The target, Gp74 of Clostridium phage phiCTP1, had this sequence: MANHTTLNKPRVQDNGHNHKPIGTRSEDISSAFERDVDKAFRELEKLLLSKHRDYGPRNIADAPGGAINGLRVRMHDKLARINNLVDNNKNPEHESLEDSFKDMANYAIIGLLVLRDKWDK

The starting binder, a nanobody, had this sequence: EVQLVESGGGLVQPGGSLRLSCTTSTSSFSDMAVGWYRQAPGKQRELVASIFGNGFIIYADSMKGRFTISRDNARNTVFLEMNNLTTEDTAVYYCNAFLDLSLLGGLQYWGQGTQVTVSS

Predicted starting complex, target first:
């Protein structure tokens, strides 16, 4: 019977039981996943900041029809690219499926910045 | 150099119709997103409609089903059919072609514009 509320025993400050926290295998697996997620976000950040430095903010900020419209156009074009790569089962020489997903993720982040009035002008 | 040439503008009465054309000489036309934008006096340029290389279409919400965009890749031409026109549709209409090459990058081209005037 696993009633977790019945574990209300006196808290043990156990100076005689020198048990240090030790990572378990499930904690190690979770840590590896968390590192992989962190790595992906850091790669996205590096790409976004690099391209913002190269192109500046105005390609989005001054997009015809407004910044959100510009993002809609770019994201639709990128999705068409992804669909073509998937549907044709190609190994492209210059634009990988991974590159397309990175661009999509960063356009979404730029959208959040635009909505928050934090895309640089 | 890519050149976009608009045609089909003019004077029309309210309730009337016009068909705009945008033609280009580039062989990459079929890969490009091609759209129509308009600018009324004293207003910002706004999206009317865009059509992508795969045939997907975006319309601005305000077009309310009165406008239809289409493309003829064999003739490197995009059309905008405008029906039930009102004086609020009076503007210069511009063709735009866009090709997304990289994050924040890409190639963008504008035509010179064609005037549409709706007046009784």
């Amino acid at each position: 019977m696993a009633n977790h509320t019945t574990l209300n025993k006196p808290r043990v400050q156990d100076n005689g039981h020198n048990h240090k926290p030790i990572g378990t295998r499930s904690e190690d697996i979770s840590s590896a996943f968390e590192r992989d997620v962190d790595k992906a976000f850091r790669e996205l950040e590096k790409l976004l900041l690099s391209k913002h430095r190269d192109y500046g903010p105005r390609n989005i900020a001054d997009a015809p029809g407004g910044a959100i419209n510009g993002l809609r156009v770019r994201m639709h074009d990128k999705l068409a690219r992804i669909n073509n790569l998937v549907d044709n089962n190609k190994n492209p020489e210059h634009e990988s499926l991974e590159d397309s997903f990175k661009d999509m993720a960063n356009y979404a982040i730029i959208g959040l910045l635009v909505l928050r009035d934090k895309w640089d002008k | 150099e890519v050149q976009l040439v608009e045609s089909g503008g003019g004077l029309v009465q309210p309730g009337g119709s016009l068909r705009l054309s945008c033609t280009t000489s580039t062989s990459s036309f079929s890969d490009m997103a091609v759209g129509w934008y308009r600018q009324a006096p004293g207003k910002q340029r706004e999206l009317v409609a865009s059509i992508f290389g795969n045939g997907f279409i975006i319309y601005a919400d305000s077009m309310k089903g009165r406008f239809t965009i289409s493309r003829d890749n064999a003739r490197n031409t995009v059309f905008l059919e405008m029906n039930n026109l009102t004086t609020e549709d009076t503007a210069v209409y511009y063709c735009n072609a866009f090709l997304d090459l990289s994050l924040l990058g890409g190639l963008q081209y504008w035509g010179q514009g064609t005037q549409v005037t709706v007046s009784s």

The site was largely helical, mixing nonpolar target residues such as Leu48, Ile60 and Val73 with basic ones (Lys51, Arg72, Arg74, Lys78) and acidic ones (Asp77, Asp103). Numbering runs sequentially along each chain, without an antibody scheme. All structures and effects on binding described here were computed, not measured. Every substitution was in the binder, and each mutant was built from and compared with the working design, the best up to that point.

The first mutant, Ile58 to Leu in CDR2 with Gly106 to Glu in CDR3, was a better predicted binder than the start. The starting nanobody could not be placed reliably on the target, so there were no old contacts to compare. In the mutant, Leu58 lay against target His76, and Glu106 formed a salt bridge with target Arg74, which glycine cannot do. Either substitution could have helped, and both entered the working design.

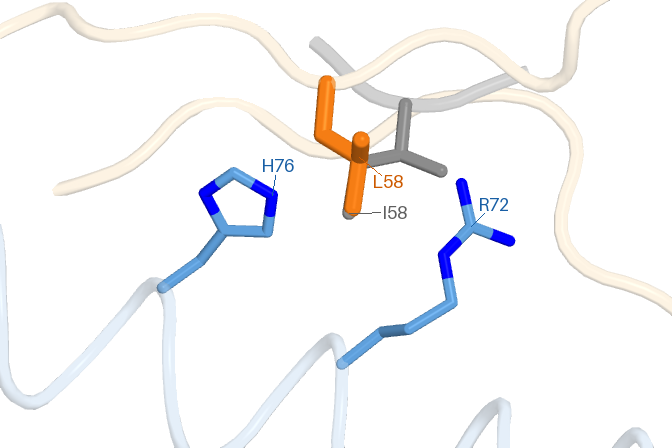
Ile58 to Leu near target Arg72 and His76, with the old side chain gray, the new one orange and target residues blue. Each close-up shows one of several predicted models, with close polar atoms joined by dashes; a bond that most other predictions lack is treated as absent in the text.

Asp100 to Tyr with Leu103 to His, both in CDR3, made predicted binding far weaker. Asp100 had formed a salt bridge with target Lys78 and a hydrogen bond with target Tyr107, although it sat near the like charges of target Asp77 and Asp103. Leu103 had nestled among target Leu47, Leu48, Lys51, Asp103, Asn106 and Tyr107. The mutant had no reliable placement, perhaps because rigid rings fitted these spaces poorly.

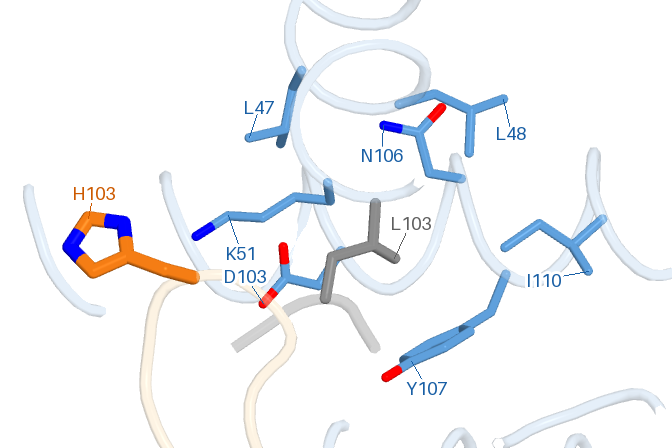
Leu103 to His, overlaid on the earlier pose, among target Leu47, Leu48, Lys51 and Tyr107.

Pairing Asn54 to Arg in CDR2 with Leu103 to Phe gave a much poorer predicted binder. Asn54 had rested against target Ala80, but the new contacts could not be assigned with confidence. Phenylalanine kept position 103 nonpolar, so shape may have mattered there, though the long, charged Arg54 could equally have been responsible.

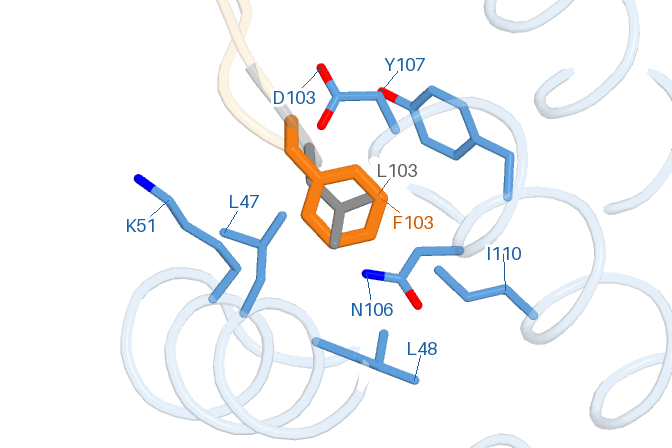
Leu103 to Phe among target Leu48, Lys51, Asn106 and Tyr107.

Leu103 to Glu with Leu104 to Ile was predicted to destabilize the complex greatly. Leu104, also in CDR3, had been surrounded by target Lys51, Tyr55, Ile60, Ile110 and Trp119, with its backbone hydrogen bonded to target Asn59 and Tyr107. No dependable complex emerged. Glutamate would have put a negative charge beside target Asp103, while isoleucine, which branches nearer the backbone, may have fitted the neighbouring pocket less well.

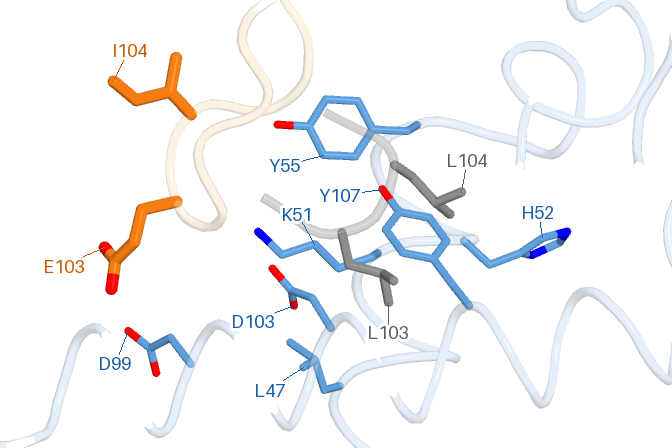
Leu103 to Glu and Leu104 to Ile, overlaid on the earlier pose, near target Lys51, Tyr55, Asp103 and Tyr107.

With Phe98 to Val and Leu99 to Arg in CDR3, predicted affinity was lower. Phe98 had leaned on target Val73 and Arg74, whereas Leu99 had only grazed target Asp77 and Arg81. The mutant's position on the target was uncertain. Valine may have been too short to replace the ring, but its effect could not be separated from that of the added charge.

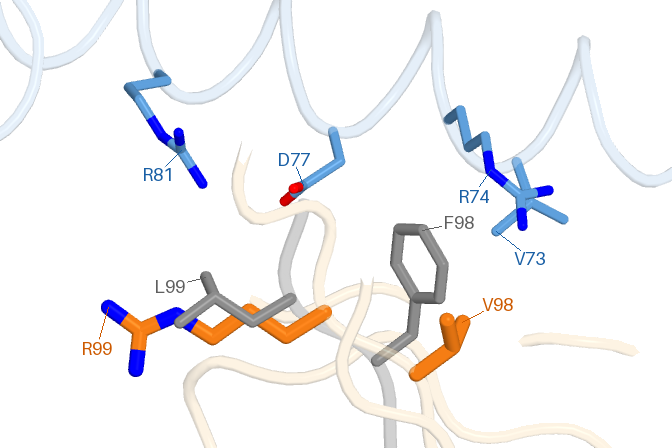
Phe98 to Val and Leu99 to Arg beside target Val73, Arg74, Asp77 and Arg81.

Tyr59 to Leu in CDR2 with Leu103 to Ser was predicted to weaken binding sharply. Tyr59 had made only marginal contact with target Arg72, while Leu103 had been well enclosed. The mutant gave no trustworthy arrangement to inspect, but a small, polar serine leaving that enclosure unfilled seemed the likelier cause.

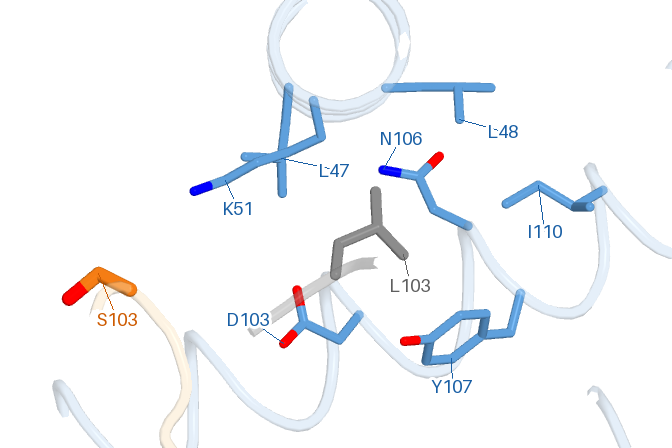
Leu103 to Ser, overlaid on the earlier pose, among target Leu48, Lys51, Asp103 and Tyr107.

Leu99 to Ile with Asp100 to Leu left predicted affinity about the same. Ile99 made no persistent contact, and Leu100 lay against target Arg74 in place of the aspartate's polar interactions. Nearby, the backbone hydrogen bond to target Tyr107 shifted from binder Leu104 to Leu103. Relief from repulsion by the target's aspartates may have offset the lost salt bridge and hydrogen bonds. Neither substitution was kept.

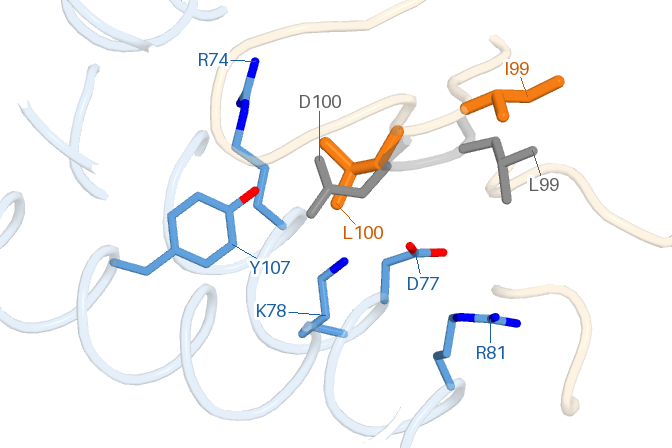
Asp100 to Leu and Leu99 to Ile near target Arg74, Asp77, Lys78 and Tyr107.

The mutant carrying Leu58 to Gln and Tyr59 to Asp was a poorer predicted binder. Gln58 exchanged the leucine's contact with target His76 for one with target Arg72 and a hydrogen bond to target Asn69, while Asp59 had no lasting partner. Elsewhere, binder Asp100 gained a salt bridge to target Arg74. The contacts did not readily explain the result, a reminder that added polar interactions need not improve a design.

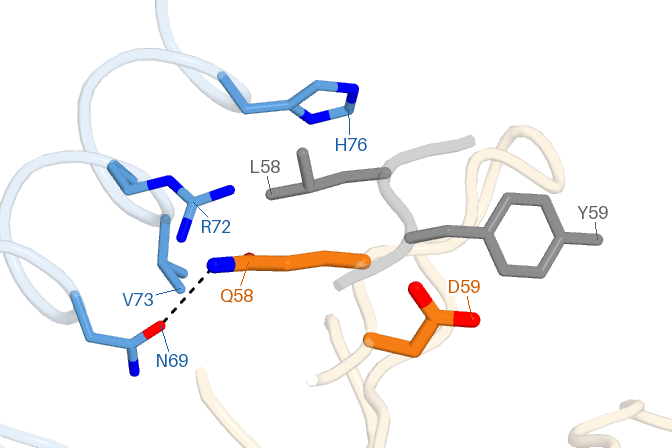
Leu58 to Gln and Tyr59 to Asp beside target Asn69, Arg72, Val73 and His76.

After Ala33 to Leu in CDR1 and Leu101 to Pro in CDR3, predicted binding was far weaker. The old residues had merely brushed target Asp77 and Lys78, respectively, and the mutant could not be positioned reliably. Such light contacts hardly explained so large a loss. Leucine may have crowded the interface, or proline, which restricts the backbone, may have distorted CDR3.

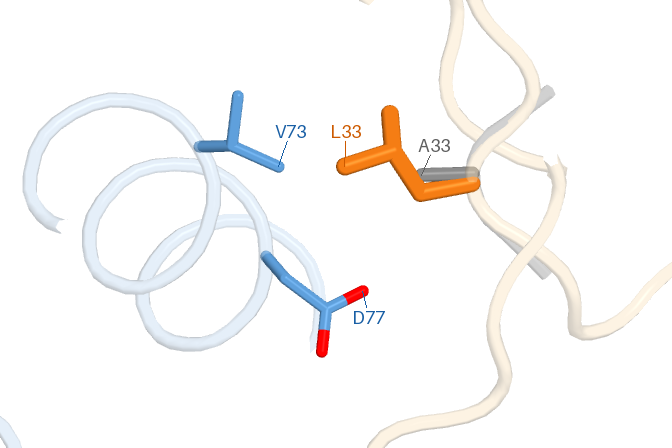
Ala33 to Leu, overlaid on the earlier pose, near target Val73 and Asp77.

Leu103 to Phe, now with Leu104 to Arg, lowered predicted affinity. Both leucines had been closely surrounded by the target, and without them the binding geometry was unresolved. Arginine would probably have been poorly accommodated beside the nonpolar target Ile60, Ile110 and Trp119, although the phenylalanine may also have contributed.

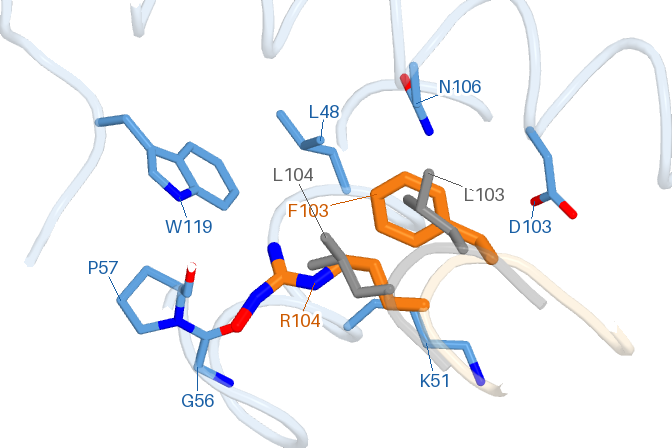
Leu103 to Phe and Leu104 to Arg near target Leu48, Lys51, Asp103 and Trp119.

Phe98 to Trp with Glu106 to Asp was predicted to destabilize the complex severely. Both old residues had engaged target Arg74, one through packing and the other through a salt bridge, and the mutant yielded no convincing placement. Each substitution preserved chemical character but altered size, so tryptophan may have been too bulky or aspartate too short.

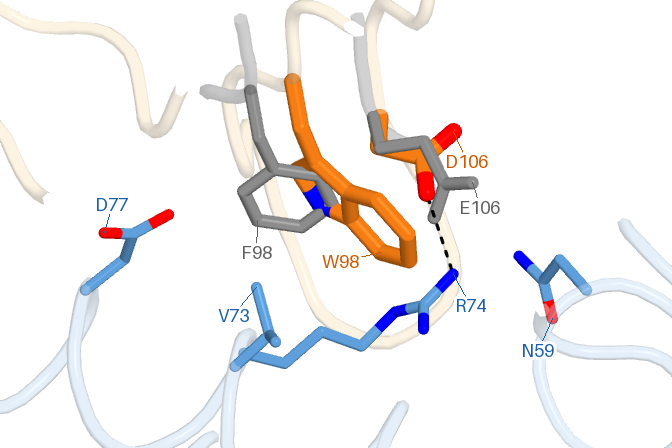
Phe98 to Trp and Glu106 to Asp near target Asn59, Val73, Arg74 and Asp77.

With Leu58 to His and Phe98 to His, predicted binding was essentially unchanged. His98 preserved the contacts with target Val73 and Arg74, suggesting that a smaller ring could serve. His58 traded packing against target His76 for packing and a hydrogen bond with target Arg72. Binder Asp100 gained a salt bridge to target Arg74, while framework Arg45 lost its backbone hydrogen bond with target Gly65. Gains and losses apparently balanced, and the working design remained the first mutant.

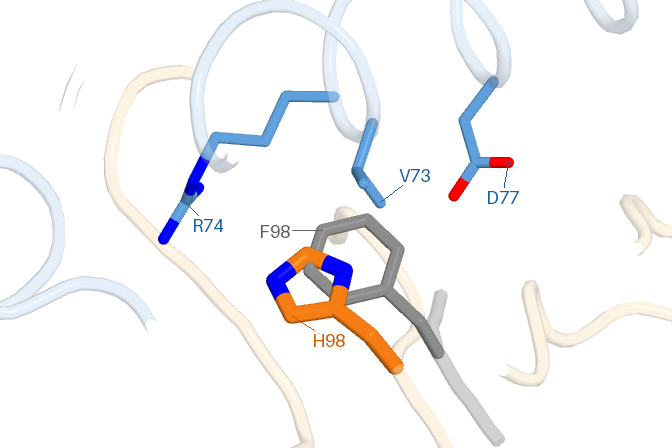
Phe98 to His beside target Val73, Arg74 and Asp77.

Gly53 to Ser in CDR2 with Asp100 to Gln was predicted to strengthen binding greatly. Ser53 lightly touched target Ala80, where glycine had made no steady contact. Gln100 gave up the salbridge-forming charge but stayed against target Lys78, and it hydrogen bonded to target Asp77, Tyr107 and the backbone of target Arg74. A neutral amide plausibly removed the repulsion while still supplying hydrogen bonds, which the leucine side chain tried earlier could not. Ser53 may have shared the credit, and both substitutions were carried forward.

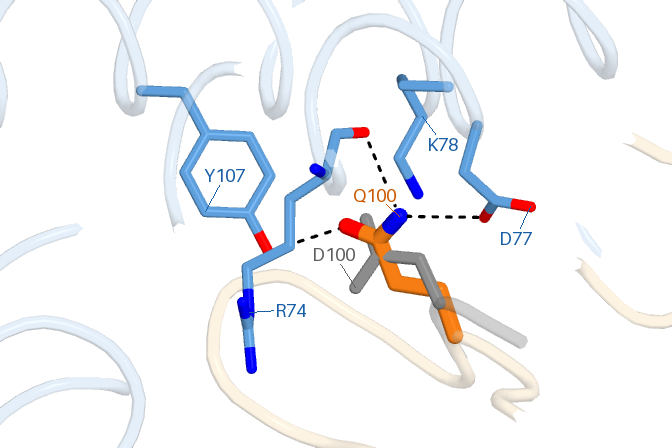
Asp100 to Gln among target Arg74, Asp77, Lys78 and Tyr107.

Adding Asn54 to Asp and Phe98 to Leu gave higher predicted affinity. Asp54 kept the contact with target Ala80 and added a hydrogen bond to target Asn83, while binder Ser53 gained one to target Asn84. Leu98 still met target Arg74 but lacked the ring's contact with target Asp77, against which binder Ala33 now settled. The new CDR2 hydrogen bonds offered a plausible reason, though neither substitution was tested alone. This mutant became the working design.

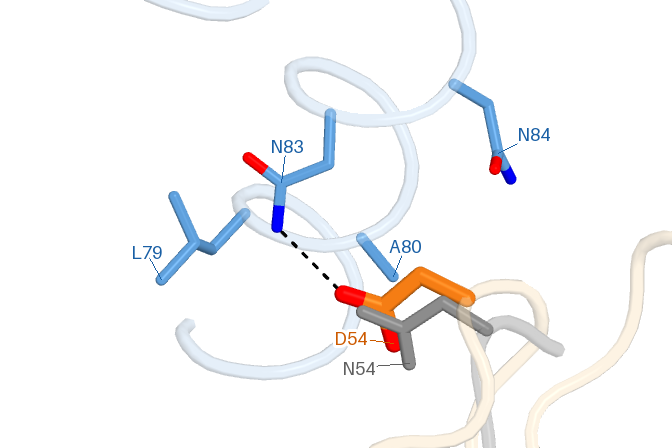
Asn54 to Asp beside target Leu79, Ala80, Asn83 and Asn84.

Leu98 to Val with Ser102 to Arg, both in CDR3, produced a far poorer predicted binder. Ser102 had only skimmed the target, whereas Arg102 formed salt bridges with target Asp99 and Asp103. However, Val98 lost hold of target Arg74, and binder Gln100 lost its packing against target Arg74 and Asp77. The salt bridges apparently did not compensate, or accommodating the arginine itself disturbed the loop. The mutant was set aside.

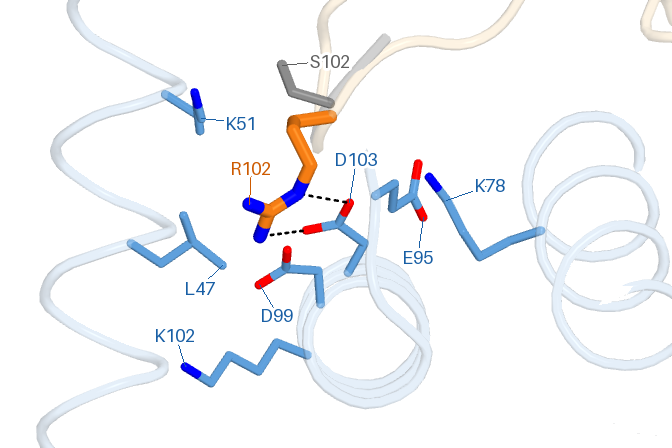
Ser102 to Arg near target Lys78, Glu95, Asp99 and Asp103.

The best design overall carried Gly53 to Ser, Asn54 to Asp, Ile58 to Leu, Phe98 to Leu, Asp100 to Gln and Gly106 to Glu. It was a far better predicted binder than the start, with a confidently modelled interface.

Its sequence was: EVQLVESGGGLVQPGGSLRLSCTTSTSSFSDMAVGWYRQAPGKQRELVASIFSDGFILYADSMKGRFTISRDNARNTVFLEMNNLTTEDTAVYYCNALLQLSLLGELQYWGQGTQVTVSS

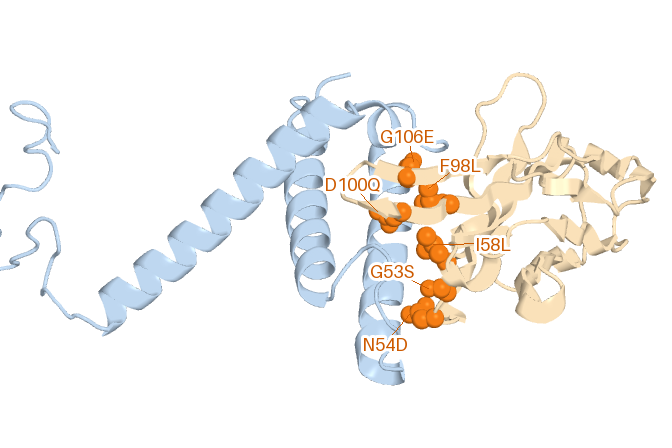
The whole final complex, with the target pale blue, the binder pale orange and side chains that differ from the start as orange spheres.

Taken together, the predictions favored an interface carried by CDR3. Binder Leu103 and Leu104 supplied nonpolar side chains for the surface around target Leu48, Tyr55, Ile60 and Tyr107. The preferred combination also had a neutral hydrogen-bonding residue at binder position 100 near target Asp77, with leucine at 98 and glutamate at 106 to engage target Arg74. In CDR2, it had small polar residues at 53 and 54 facing target Asn84 and Asn83, and nonpolar Phe52, Phe56 and Leu58 around target His76. Framework Tyr37, Arg45 and Trp110, never varied, bordered target Pro64.

The predictions disfavored every mutant that replaced binder Leu103 or Leu104, along with those containing valine or tryptophan at 98, aspartate at 106, arginine at 102, Gln58 with Asp59, or Leu33 with Pro101. Because substitutions came in pairs, these cautions applied to combinations more firmly than to single residues. In general, the predictions favored preserving close packing and adding hydrogen bonds around it, while extra salt bridges were no guarantee of improvement.